Q: What are the two sequences?

A: The target, a four-helix bundle protein from Bacteroidota: MVLIEKAIMQDFRKLMVWQKAHQLVLEVYRVSNRFPKEEVYGLTNQLRRASVSIPANIAEGCGKYSDKDIANYFQISLGSLHETEYYFLLCKELGYLTPEEHASLQAVLQAIKAMLIRLIQKVRQAS

The starting nanobody: DVQLQASGGGSVQAGGSLRLSCVASQNIAGIIYLGWYRQVPGSQRERVALILDNAELYAGSVEGRFTISRDNAKNSIYLQMNNLKPEDSAVYYCRAVDNGDYWGQGTQVTVSS

Modelled complex:
Amino acid sequence: MVLIEKAIMQDFRKLMVWQKAHQLVLEVYRVSNRFPKEEVYGLTNQLRRASVSIPANIAEGCGKYSDKDIANYFQISLGSLHETEYYFLLCKELGYLTPEEHASLQAVLQAIKAMLIRLIQKVRQAS
Amino acid sequence: DVQLQASGGGSVQAGGSLRLSCVASQNIAGIIYLGWYRQVPGSQRERVALILDNAELYAGSVEGRFTISRDNAKNSIYLQMNNLKPEDSAVYYCRAVDNGDYWGQGTQVTVSS
């Protein structure tokens, strides 16, 4: 039991950027529940997949032993963040998100972006 | 620029514990990369523990035995080393990465069988 507890403590959950990304994903699922049913296997699926990849790749990076690998996975997360940003714009333009919902999601995404860029810079500087 | 002073090394028998300390000359509260590295003669330094922002990351060889922490009020970084093994014997260095890349002078840990 002690080793299992210590393995859990290698712990992406303590990163603020992961916490915000996770909360963004929860919000994406909540708002996309209202999207048209014809989008279930289309834009709804694509938006959810891209948004989930943000915290998933942060978590993957935290499991790596080298700074180079940590930074590479954080970079993949940043790519998924940009993809999600596009889908937020598209969903607003199609009328699936209100301007208020888009502004709120966009503000959180921009905070995640700034944190992630800063982490990548410091980890690469250390490589 | 940040000056780092490492201390707390020494000799201990296998299974024992040591706590390393690293005191910074300046405020560390805004530094998001703080680590402990170790080096045996003839090898490159390896990172054993890292505080990245507020998350702690560990090398597989020390996971569950070592704990990194920080105390911003004391401008200090710590490494608690439990259940020490002879292969943990090394010079241990603290590191801070901010505007520059700063290293402590090292502290020797020797674990005997």

Q: Where does the nanobody sit?

A: On a patch of helices and loops that includes the target's Lys14, Leu15, Tyr65, Asp67 and the stretch from Arg118 to Ala126. Numbering is sequential along each chain, with no antibody scheme. Every structure and binding outcome here is computed, and none is measured.

Q: What does R95G do in the nanobody's CDR3?

A: Arg95 packs against target Ala126 and hydrogen-bonds to its backbone. Glycine is predicted to impair binding severely, and no reliable pose emerges. Without a side chain, it presumably cannot replace that anchor.

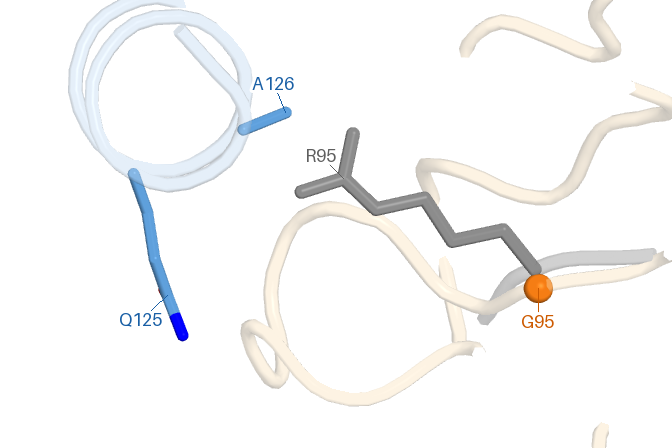
R95G near target Gln125 and Ala126, with the old side chain gray, the new one orange and target residues blue. In every panel, a dashed line is a polar contact in that particular model; the description keeps to bonds found in a majority of the models.

Q: What about Y33F with V97I?

A: Tyr33 in CDR1 hydrogen-bonds to target Asp67 and packs against Asp67, Val123 and Ala126. Val97 in CDR3 rests on target Gln125 and Ala126. The modelled interaction gets much weaker, with no dependable pose. Phenylalanine lacks the hydrogen-bonding hydroxyl, a plausible cause, though this variant cannot separate the mutations.

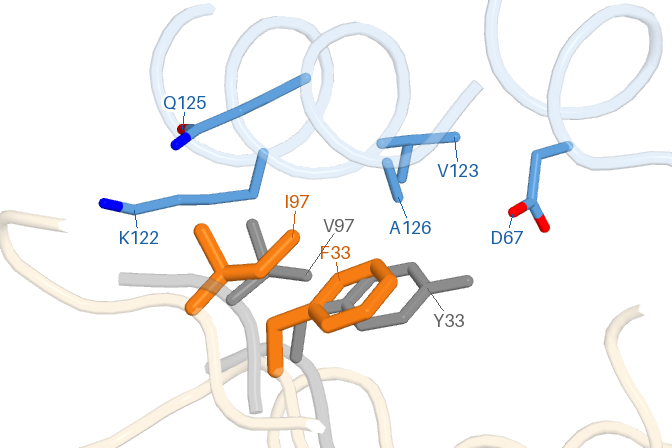
Y33F and V97I with target Asp67, Val123, Gln125 and Ala126.

Q: And N99L?

A: Asn99 in CDR3 only grazes target Lys122 and Gln125. Leucine brings a large predicted loss and an uncertain pose, which such faint contacts do not explain.

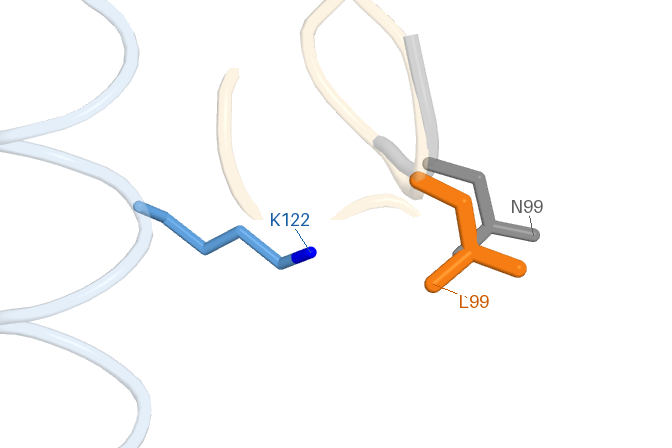
N99L beside target Lys122.

Q: How do N54Y and Y58F fare together?

A: In CDR2, Asn54 lies against target Lys14, while Tyr58 brushes target Tyr65. The variant is predicted to bind far more weakly and has no convincing placement. A ring at 54 may be too bulky, but either mutation could be responsible.

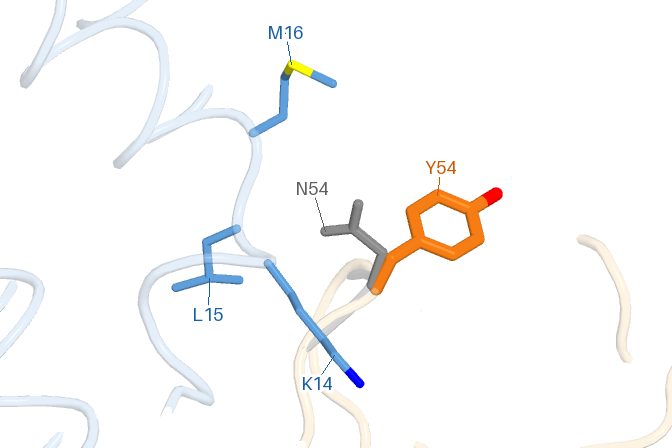
N54Y with target Lys14, Leu15 and Met16.

Q: What happens with R95T?

A: This replaces the arginine bonded to the target's Ala126 backbone. The predicted loss is large, and the pose is unresolved. Like glycine, threonine probably lacks the reach for that bond.

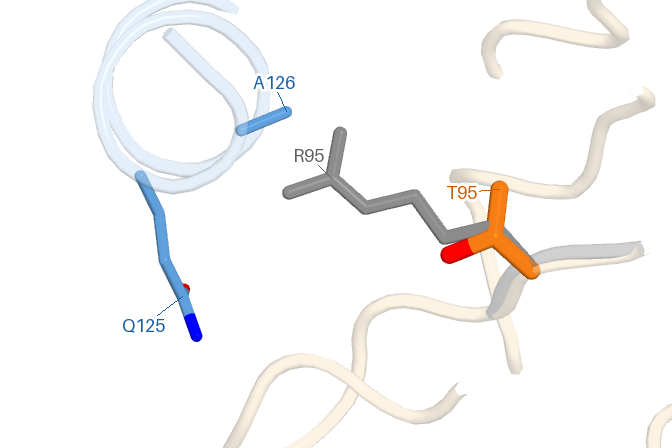
R95T near target Gln125 and Ala126.

Q: And N99H?

A: The asparagine skimming target Lys122 and Gln125 becomes histidine, which is predicted to impair binding greatly. No trustworthy pose results. Since both a greasy and a polar replacement fare badly, Asn99 may support the loop's shape.

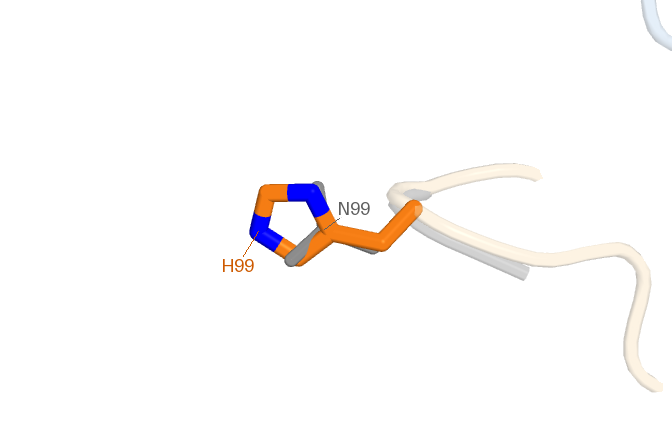
N99H, with no target residue close enough to be drawn.

Q: What comes of I32V with V97A?

A: Ile32 in CDR1 packs against target Arg118, Leu119 and Lys122, and Val97 against target Gln125 and Ala126. The modelled interaction gets weaker, and its geometry is uncertain. Both side chains shrink, so lost packing is plausible at either position.

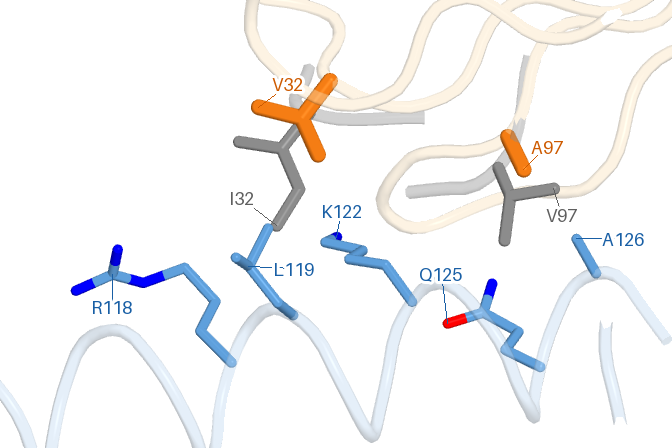
I32V and V97A with target Arg118, Leu119, Lys122, Gln125 and Ala126.

Q: What does L57P do?

A: Leu57 in CDR2 sits against target Cys62. With proline, the nanobody is predicted to bind much more weakly and lacks a credible pose. Proline shortens the hydrophobic side chain and restricts the backbone, and either could matter.

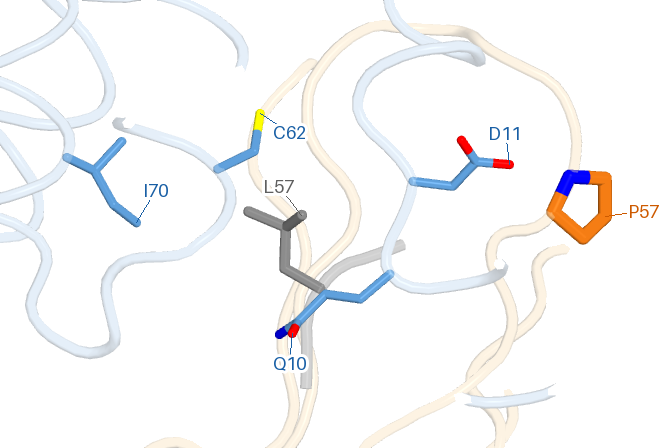
L57P with target Gln10, Asp11, Cys62 and Ile70.

Q: And G30Y?

A: Gly30 in CDR1 makes only glancing contact with target Arg118. Tyrosine gives a predicted loss. Its backbone hydrogen-bonds to Arg118, but the nanobody's Val97 comes off target Ala126, so the new bond may cost a good fit elsewhere.

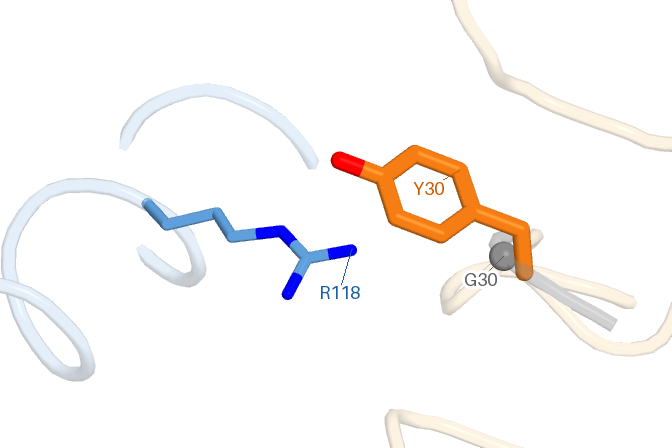
G30Y beside target Arg118.

Q: How about D53P?

A: Asp53 in CDR2 leans on target Leu15. The modelled interaction gets far weaker, leaving no reliable pose. The loop may need aspartate's polar group, or a backbone shape that proline prevents.

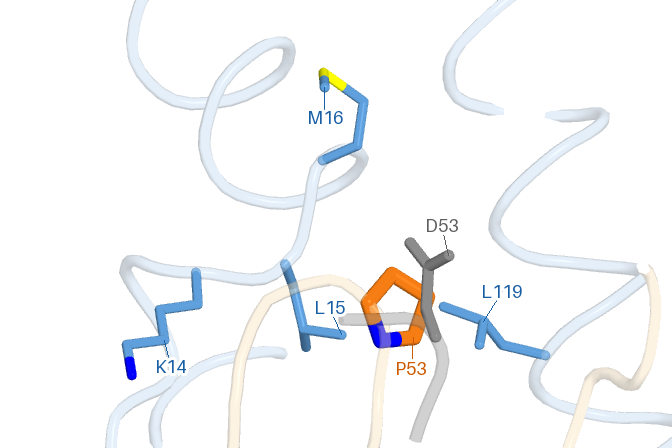
D53P with target Lys14, Leu15, Met16 and Leu119.

Q: What does V97I do alone?

A: It lengthens the side chain resting on target Gln125 and Ala126, and is predicted to improve binding. Ile97 keeps both contacts, perhaps filling the space better. The nanobody's Tyr58 gains packing on target Met9, while its Ile32 leaves target Leu119. This becomes the working design, and it points to Y33F as the problem in the earlier pair.

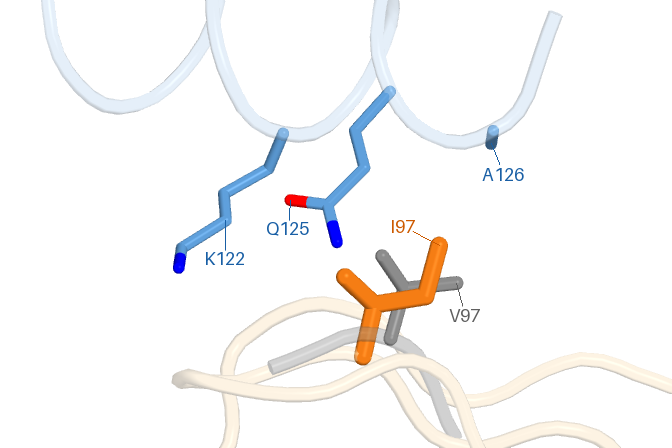
V97I with target Lys122, Gln125 and Ala126.

Q: What about E56R on that design?

A: Glu56 in CDR2 forms a salt bridge with target Lys14. The variant is predicted to bind more weakly. Arg56 merely brushes target Met9, Gln10 and Asp11, so the bridge is gone with little apparent compensation.

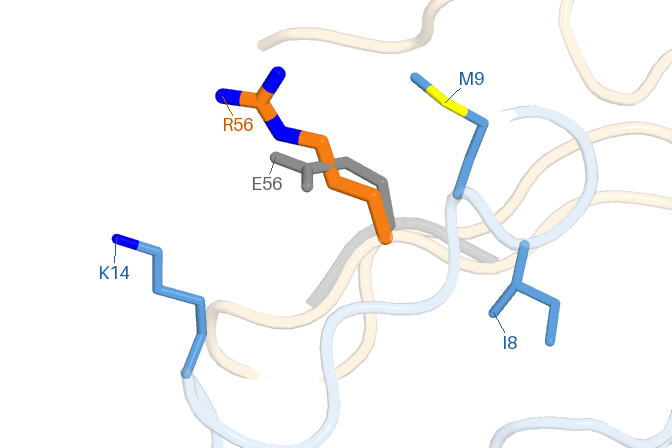
E56R with target Ile8, Met9 and Lys14.

Q: And Y33N?

A: In the working design, Tyr33 hydrogen-bonds to target Asp67 and packs against Asp67, Lys122, Val123 and Ala126. Asparagine causes a large predicted loss, with no settled pose. Taken with the phenylalanine variant, this suggests that the position needs both the ring's reach and the hydroxyl.

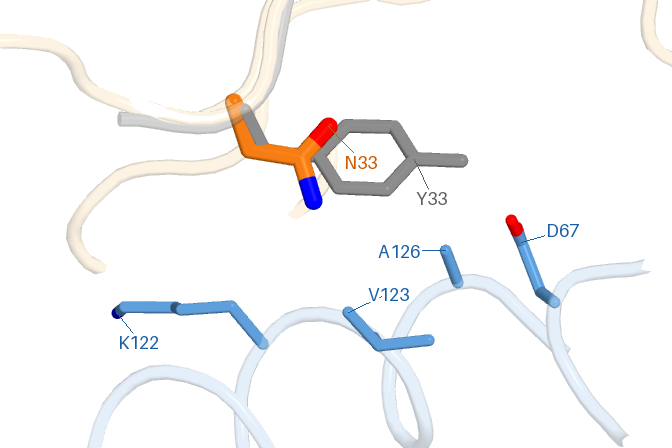
Y33N with target Asp67, Lys122, Val123 and Ala126.

Q: What happens when E56R comes with A59S?

A: Glu56 pairs with target Lys14, and Ala59 in CDR2 grazes target Tyr65. The modelled interaction gets stronger, so both mutations join the working design. Arg56 sits near the like-charged Lys14, and Ser59 still hardly meets Tyr65. The nanobody's Ala55 gains packing on target Asp11, while its Tyr58 leaves target Met9. Serine is the only difference from the previous E56R variant, so it tips the balance and the salt bridge looks dispensable here. The contacts do not explain why.

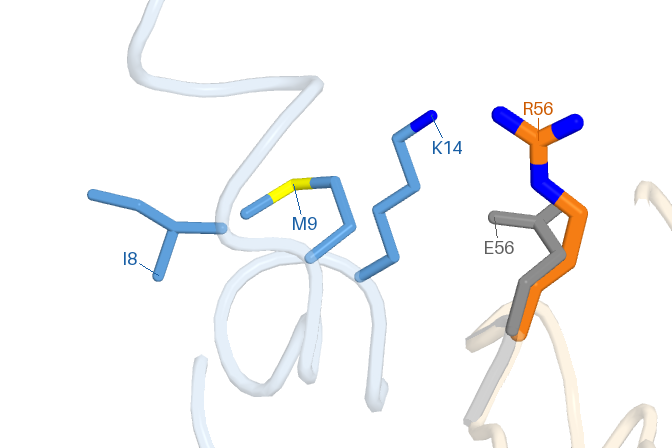
E56R with target Ile8, Met9 and Lys14.

Q: How do N54Q and A55E fare?

A: In CDR2, Asn54 touches target Lys14, and Ala55 packs against target Asp11 and Leu15. Together the mutations are predicted to impair binding sharply, and the pose is unclear. Both add bulk, and glutamate could repel Asp11, but neither is isolated.

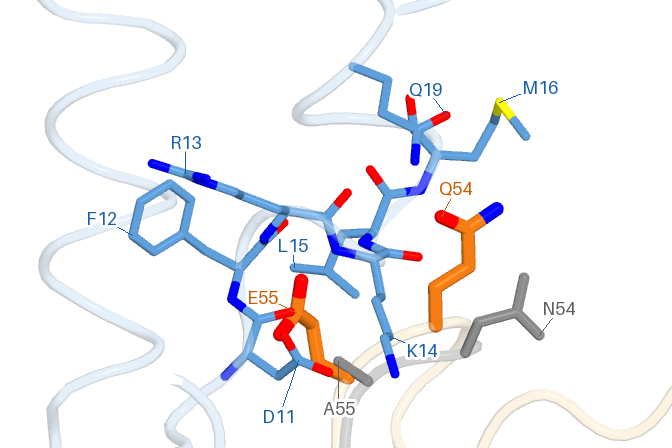
N54Q and A55E with target Asp11, Lys14 and Leu15.

Q: What does I32E do?

A: Ile32 now packs only against target Arg118. Glutamate yields a predicted gain and is carried forward. It packs against target Arg118 and Lys122 and forms salt bridges with both. The nanobody's framework Glu63 also settles onto target Tyr65. Its Tyr33 loses packing on target Lys122 and Val123, and its Asp98 loses a backbone hydrogen bond to Lys122. The charge pairing probably outweighs these losses.

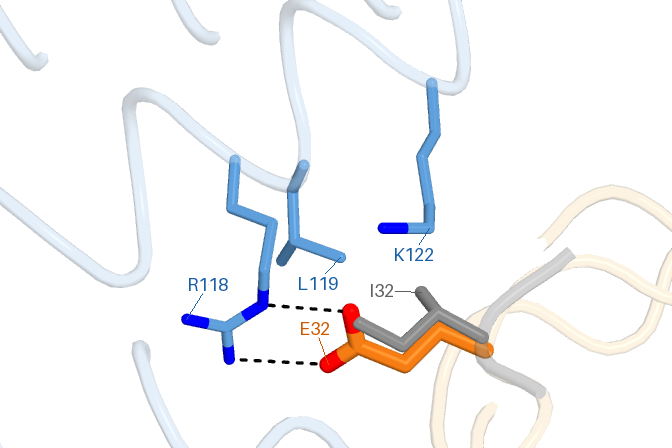
I32E with target Arg118, Leu119 and Lys122.

Q: And D53M?

A: Asp53 packs against target Leu15 and, in this design, hydrogen-bonds to the target's Met16 backbone. The variant is predicted to bind far more weakly. Met53 rests on target Leu119 instead. The nanobody's Tyr33 and Asp98 regain target Lys122, but its Asn54 leaves target Lys14, its Glu63 leaves target Tyr65, and its Arg47 loses a hydrogen bond to the Tyr65 backbone. As with proline, removing the polar group may unsettle CDR2.

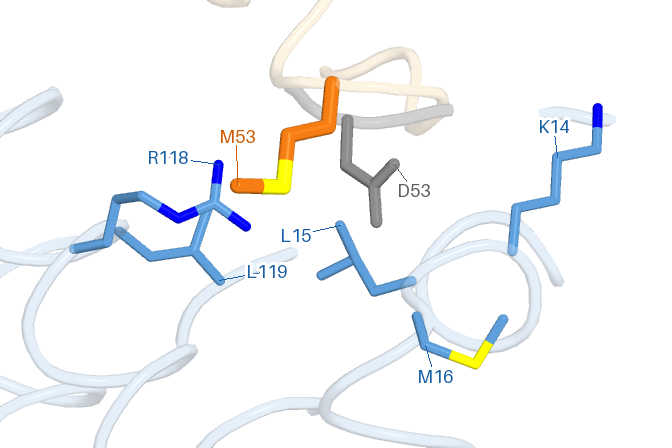
D53M with target Lys14, Leu15, Met16, Arg118 and Leu119.

Q: Which design comes out best overall?

A: The one carrying I32E, E56R, A59S and V97I. It has a confidently modelled interface and is predicted to bind far more tightly than the start.

Its sequence: DVQLQASGGGSVQAGGSLRLSCVASQNIAGIEYLGWYRQVPGSQRERVALILDNARLYSGSVEGRFTISRDNAKNSIYLQMNNLKPEDSAVYYCRAIDNGDYWGQGTQVTVSS

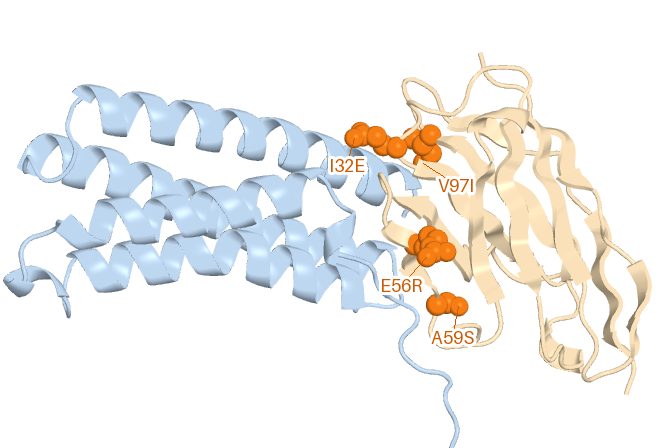
The whole final complex, with the target pale blue, the nanobody pale orange and side chains that differ from the start as orange spheres.

Q: What does this target want from a binder?

A: The predictions favor an acidic side chain at nanobody position 32, facing target Arg118 and Lys122, and tyrosine at 33, bonded to target Asp67. At the target's Gln125 and Ala126, they favor a long arginine at 95 and isoleucine at 97.

In CDR2, they favor keeping Asp53 against the target's Leu15 and Met16 backbone, and Leu57 on target Cys62. The nanobody's Leu52 supplies hydrophobic packing on target Phe74, Leu119 and Val123, and its framework Arg47 holds target Tyr65 and Asp67, though neither position is varied. Arg56 is favored only alongside Ser59.

The predictions argue against proline at 53 or 57, methionine at 53, short side chains at 95, tyrosine at 30 and removing Tyr33's ring or hydroxyl. Enlarging 54 and 55 also looks risky, on evidence from paired mutations only. Asn99 is best left in place, despite how little of the target it touches.